The target is a BON domain-containing protein from Burkholderiaceae, and the sequence used here may be just one domain of it. The binding site lies mainly on a helix and extends onto a neighbouring strand and loops.

Target sequence: MRSTSSRSSESARLTDAQIAAEAARRLAWDSAVPPGAVRVKVARGRITLSGELQREAQRAAMLEDVTRLFGVTSVADRTVVRQG

The binder is a nanobody of 119 residues, which starts as: QLQLVESGGGLVQPGGSLRLSCEASGSTISTYTMAWYRQAPGKQRELVAWIPPGGITIYADSVKGRFTISRDNAKNTVYLQMNSLRPEDTAIYYCAAFRRGRGGGSQHWGKGTPVTVSS

Modelled complex:
Amino acid sequence: MRSTSSRSSESARLTDAQIAAEAARRLAWDSAVPPGAVRVKVARGRITLSGELQREAQRAAMLEDVTRLFGVTSVADRTVVRQG
Amino acid sequence: QLQLVESGGGLVQPGGSLRLSCEASGSTISTYTMAWYRQAPGKQRELVAWIPPGGITIYADSVKGRFTISRDNAKNTVYLQMNSLRPEDTAIYYCAAFRRGRGGGSQHWGKGTPVTVSS
Repeated sequence: MRSTSSRSSESARLTDAQIAAEAARRLAWDSAVPPGAVRVKVARGRITLSGELQREAQRAAMLEDVTRLFGVTSVADRTVVRQG
Repeated sequence: QLQLVESGGGLVQPGGSLRLSCEASGSTISTYTMAWYRQAPGKQRELVAWIPPGGITIYADSVKGRFTISRDNAKNTVYLQMNSLRPEDTAIYYCAAFRRGRGGGSQHWGKGTPVTVSS
């Protein structure tokens, strides 16, 4: 007898972990977004972004990257732009 | 050079509605991501709604279900329909346009239109 594990409900939908990994990859690849500046949290397809940026252009690039991700249903932008 | 002019702000009672417009000139908006941001006194500017040329429309959690962003590329105009307004929606609302390019992309901002939700 095999131990049962609950793997039902898996669909074509991306998991939160898959969305987070793709977001991190996209942000890391984007030279317009400072490396390490943005923290990503994902819950039920909702992305929460936090951290500190230097210019609004960086925030815009960040938002463009995450709003184009497959599986994203909403974005909460909690980053701050602190131009020094 | 893309220019953005917001209109439609004003004083409205709680529970009321407003429709903001953002007319663009100097360039077409068809390849731009368009967005509405807002800034209340003493607070940081926050995203309200984001509508890319293709892809999903994104809303702040605080406005989801009450606000609708739309774009009409033929009229070079972006709208924000705001329903069920609350006092915490009081802010200056800014239209913004973003397009990726080599070297960091471009961004354009309007001067804002004030919205006050008060009895």

Residues are numbered sequentially along each chain, with no antibody scheme. All structures and outcomes here are computed predictions, plausible but unverified by experiment. Each mutant carries substitutions in the binder and is compared with its parent, the best design up to that point.

The first mutant combines G to H at position 54, R to G at position 100 and G to Y at position 104. In the parent, R100 of CDR3 forms salt bridges with target D30, E64 and D65, while G54 grazes target R68, and G104 target A32 and A57. Benchmarked against the parent, this mutant ranks lower for predicted binding. It cannot be placed reliably on the target. Lost charge pairing is a plausible cause, though either new ring could contribute.

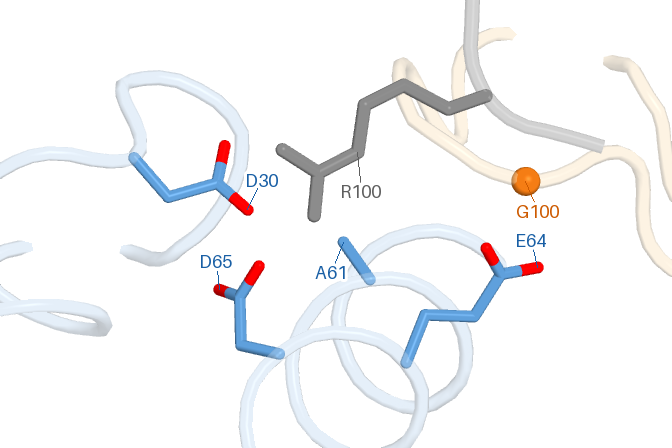
R to G at position 100, with the old side chain in gray, the new residue in orange and target D30, A61, E64 and D65 in blue. Only one of the repeated predictions is pictured each time, with dashes for its possible hydrogen bonds; a bond that most other predictions lack is treated as absent in the text.

Next come I to L at position 58, Y to F at position 59 and R to Q at position 100. In CDR2, I58 rests against target T67, S74 and V75, and Y59 brushes the last two; R100 faces the acidic cluster. With these substitutions in place, the binder is predicted to underperform the parent. No dependable pose emerges. Glutamine can donate hydrogen bonds but lacks arginine's charge, which may explain part of the loss.

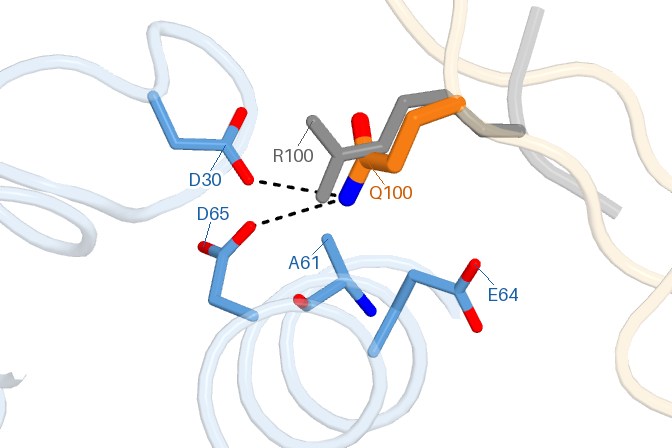
R to Q at position 100, beside target D30, E64 and D65.

Another mutant pairs I to Y at position 56 with Y to M at position 59. Both original residues make only light contact, I56 with target T67, V72 and T73, and Y59 with target S74 and V75. Its modelled binding is impaired. Its placement is uncertain, and such slight starting contacts do not explain why.

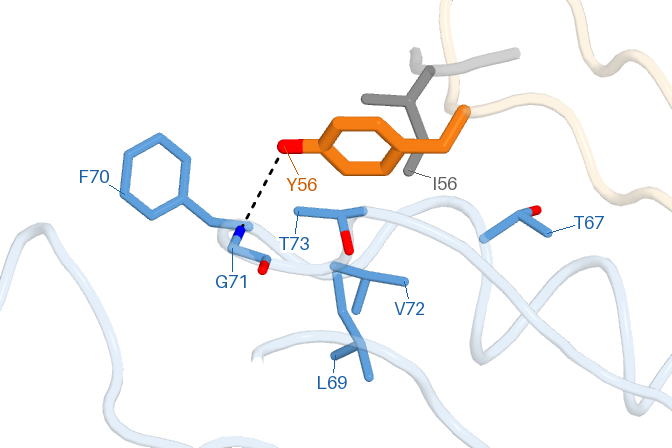
I to Y at position 56, near target T67, V72 and T73.

Y to R at position 59, R to N at position 100 and Q to N at position 107 are tried together. Y59 skims the target strand, R100 pairs with the acidic cluster, and Q107 lies against target E56. Predicted binding comes out weaker than for the parent, with no reliable pose. Asparagine is probably too short and too neutral to replace R100, but its effect is not isolated.

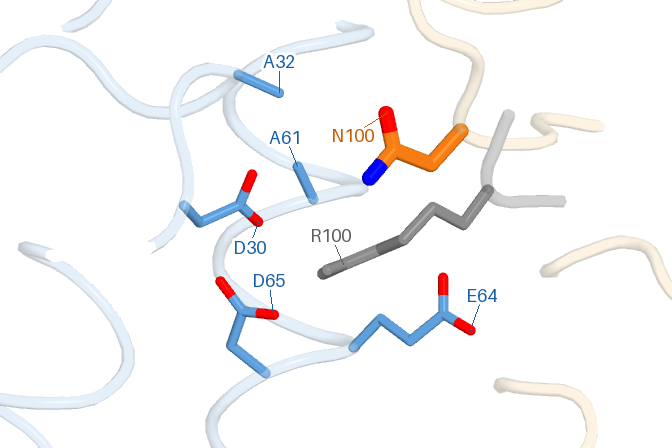
R to N at position 100, with target D30, A32, A61, E64 and D65.

I to F at position 56 is made alone, replacing the side chain that grazes target T67, V72 and T73. The modelled association seems to hold. The ring packs against those residues and also target S74 and V75, but the broader contact brings no clear advantage, and the starting design remains the parent.

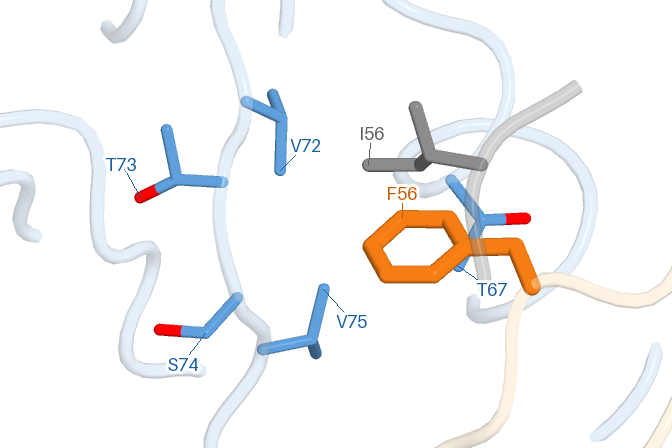
I to F at position 56, beside target T67 and V72 to V75.

G to V at position 105 adds a side chain to a CDR3 residue that has no lasting target contact. All told, this mutant is predicted to bind far more strongly. V105 sits against target A57 and A61. Their small methyl groups likely offer a shallow hydrophobic patch, and valine may also stiffen the loop. The gain comes despite binder K64 moving near the like-charged target R46. This mutant becomes the parent.

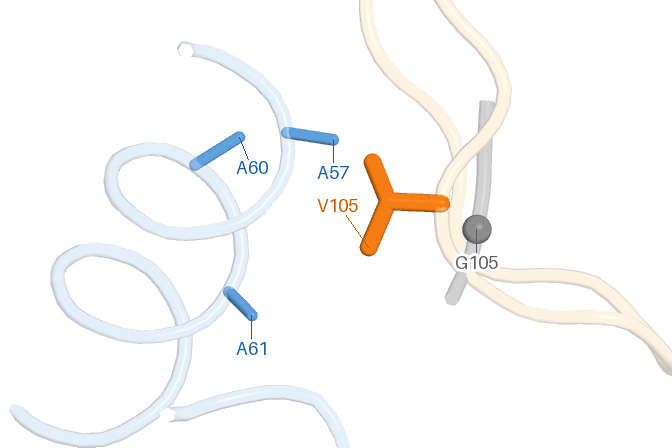
G to V at position 105, with target A57, A60 and A61.

I to F at position 56 is tried on this new parent, in which I56 packs against target T67, V72 and S74. The mutant ranks lower for predicted binding. F56 now contacts only target T67 and V75, suggesting that the ring's fit depends on the rest of the interface.

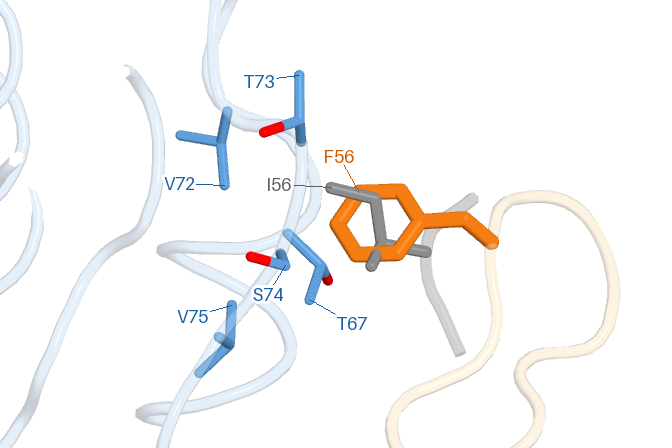
I to F at position 56, with target T67, V72, T73, S74 and V75.

P to I at position 53 comes with I to N at position 56. P53 makes no steady contact, whereas I56 lies on target T67, V72 and S74. With both in place, the binder is expected to fall far short of the parent. I53 still does not engage the target, and N56 hydrogen-bonds to the backbone of target L69 and V72. Binder L47 gains contact with target L63, but I58 loses it, and binder Y37 loses its hydrogen bond and packing with target E56. The new polar contacts apparently cannot repay the disturbed packing.

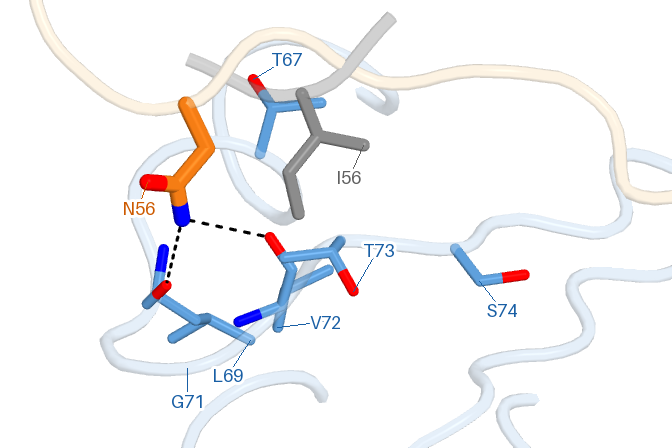
I to N at position 56, near target T67, L69, G71 and V72.

F to Q at position 98 replaces a CDR3 ring that rests on target E56 and A60. Computed binding is severely impaired. The binder adopts a different pose, in which Q98 hydrogen-bonds to the backbone of target L69 and G71 and leans on target F70. The ring probably helps hold the binder in register on the helix.

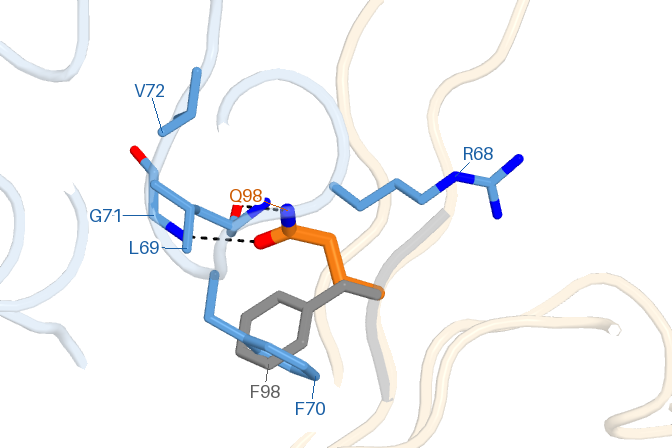
F to Q at position 98, with the parent laid onto the mutant's pose and target R68 to V72 drawn.

P to S at position 52 and P to I at position 53 replace adjacent CDR2 prolines, neither in steady contact with the target. The predicted association seems to improve. S52 brushes target T67 and I53 brushes target E64, while binder F98 gains target A57 and I56 loses target V72. These small shifts explain little, though removing the prolines may let the loop settle better. Both substitutions are carried forward.

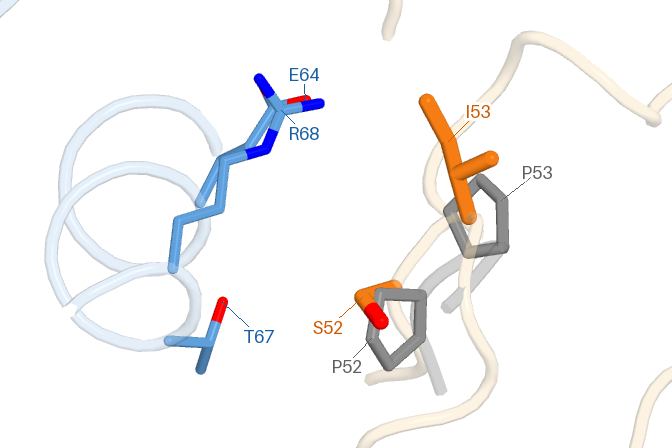
P to S at position 52 and P to I at position 53, with target E64, T67 and R68.

The following mutant has I to V at position 53 and R to Y at position 100. I53 only grazes target E64, while R100 makes its salt bridges, packs against target A61 and hydrogen-bonds to that residue's backbone. Overall, the mutant is predicted to bind far more weakly, and its position on the target is unresolved. The likelier cause is tyrosine, which offers the acidic cluster no positive charge.

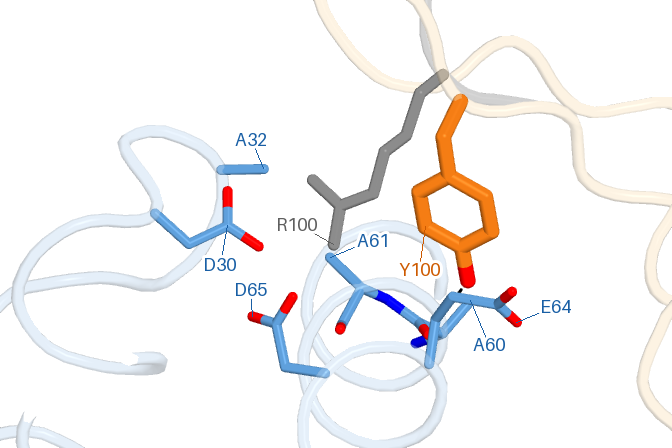
R to Y at position 100, near target D30, A61, E64 and D65.

I to Y at position 58 enlarges a side chain nestled against target L63, T67 and V75. Compared with the parent, the mutant ranks far lower for modelled binding. There is no trustworthy pose to inspect, but the bulky, polar-tipped ring probably does not fit a spot suited to a compact aliphatic residue.

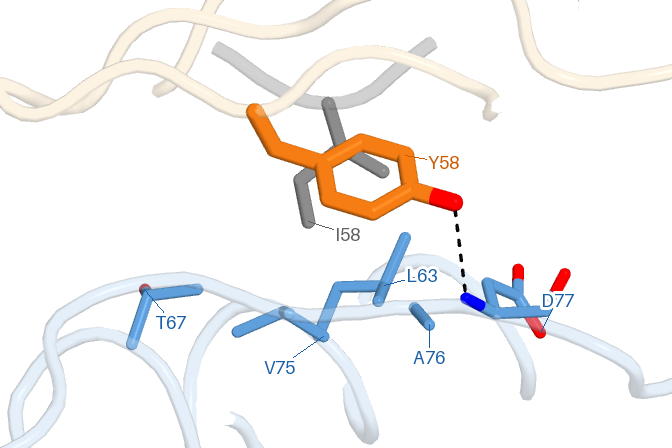
I to Y at position 58, with target L63, T67, V75, A76 and D77.

W to N at position 50, I to Y at position 58 and R to H at position 100 are then combined. W50 covers target L63, E64 and T67, I58 meets target L63, T67 and V75, and R100 holds target A61 and the acidic cluster. With these in place, the binder is predicted to underperform the parent badly, and it finds no settled placement. Tyrosine at 58 is already costly alone, so the importance of W50 cannot be read from this result.

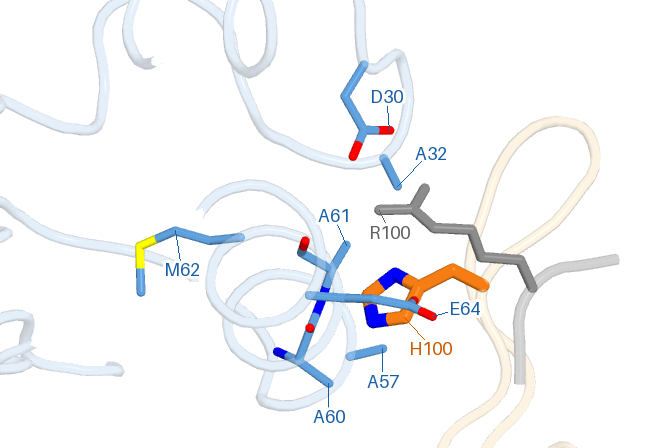
R to H at position 100, with the mutant laid onto the parent's pose near target D30, A61 and E64.

I to T at position 53, I to F at position 56 and I to V at position 58 all fall in CDR2. I53 brushes target E64, I56 rests on target T67, and I58 meets target L63, T67 and V75. Predicted binding is improved. T53 has no steady contact, F56 spreads over target T67 and V72 to V75, and V58 keeps target L63 and V75. The smaller valine may leave room for the ring, which gives no gain alone in earlier parents, but the contributions cannot be separated. This mutant becomes the parent.

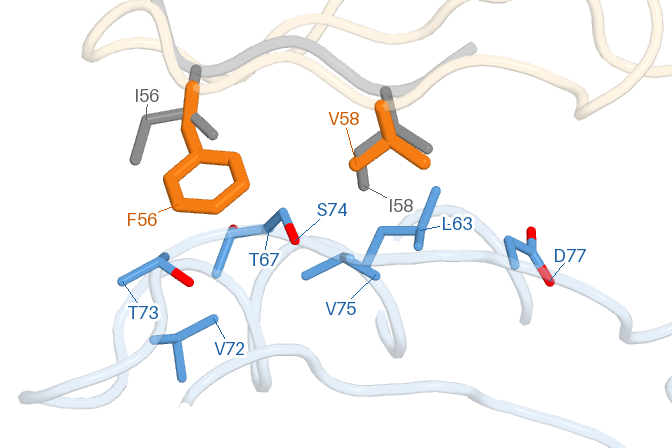
I to V at position 58 and I to F at position 56, with target L63, T67 and V72 to V75.

V to D at position 105 puts a charge where valine lies against target A57. Computed binding comes out weaker than for the parent. D105 merely grazes target A32, and binder R100 loses its salt bridge to target E64 and its hydrogen bond to the backbone of target A61. A carboxylate likely suits neither the nonpolar patch nor the nearby acidic residues.

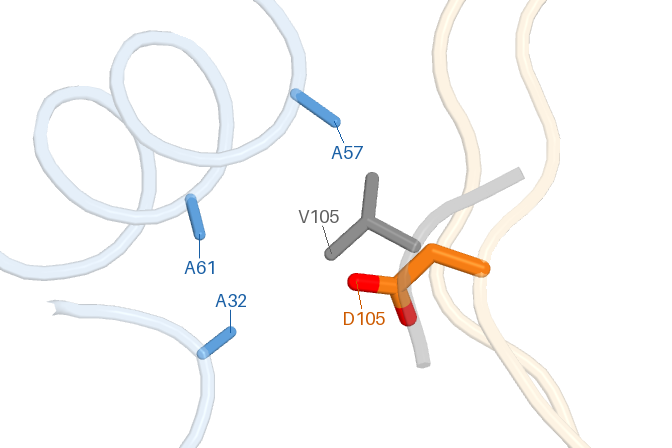
V to D at position 105, with target A32, A57 and A61.

F to L at position 56 and V to I at position 58 accompany R to W at position 100. F56 covers target T67 and V72 to V75, V58 touches target L63 and V75, and R100 engages target A61 and the acidic cluster. The modelled association seems to deteriorate sharply, leaving no reliable pose. Loss of arginine's charge is again a likely contributor, possibly compounded by altered CDR2 packing.

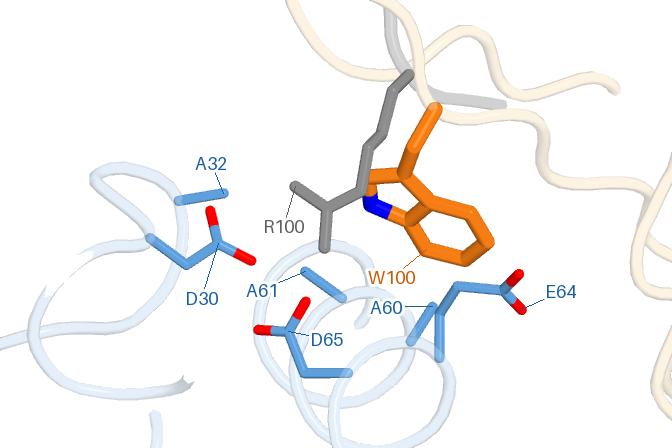
R to W at position 100, near target D30, A61, E64 and D65.

The best design overall carries P to S at position 52, P to T at position 53, I to F at position 56, I to V at position 58 and G to V at position 105. Its predicted binding is far better than that of the start, and its interface is modelled with confidence.

Its sequence is: QLQLVESGGGLVQPGGSLRLSCEASGSTISTYTMAWYRQAPGKQRELVAWISTGGFTVYADSVKGRFTISRDNAKNTVYLQMNSLRPEDTAIYYCAAFRRGRGGVSQHWGKGTPVTVSS

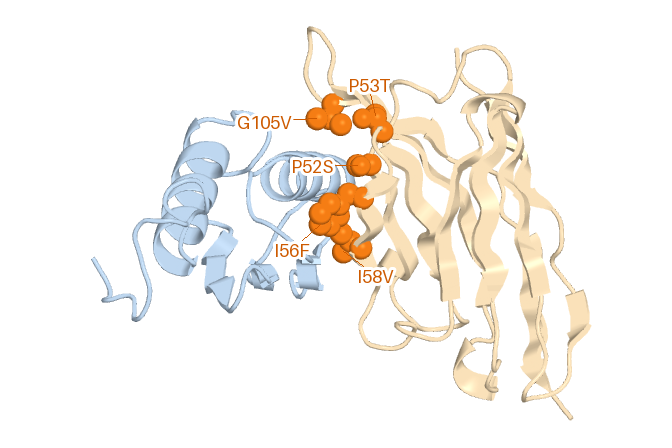
The whole final complex, with the target in pale blue, the binder in pale orange and side chains that differ from the start as orange spheres.

The predictions favor a binder that combines a well-placed positive charge with broad hydrophobic packing. Arginine at binder position 100 meets target D30, E64 and D65, and every mutant replacing it fares worse, although each carries other substitutions too. Along the target helix, the preference is for an aromatic ring at 98 and a small hydrophobic side chain at 105. Binder W50 covers the same helix, and framework residues add support that no mutant tests: Y37 and W109 on target E56, L47 on target R59, and D61 in a salt bridge with target R78.

Toward the target strand, the predictions favor a compact aliphatic residue at binder position 58 and a nonpolar one at 56, with phenylalanine coming out ahead only alongside V58 and T53. Positions 52 and 53 carry little of the interface and appear better without the proline pair. They argue against tyrosine at 58, glutamine at 98, a negative charge at 105 and, less certainly, a polar side chain at 56.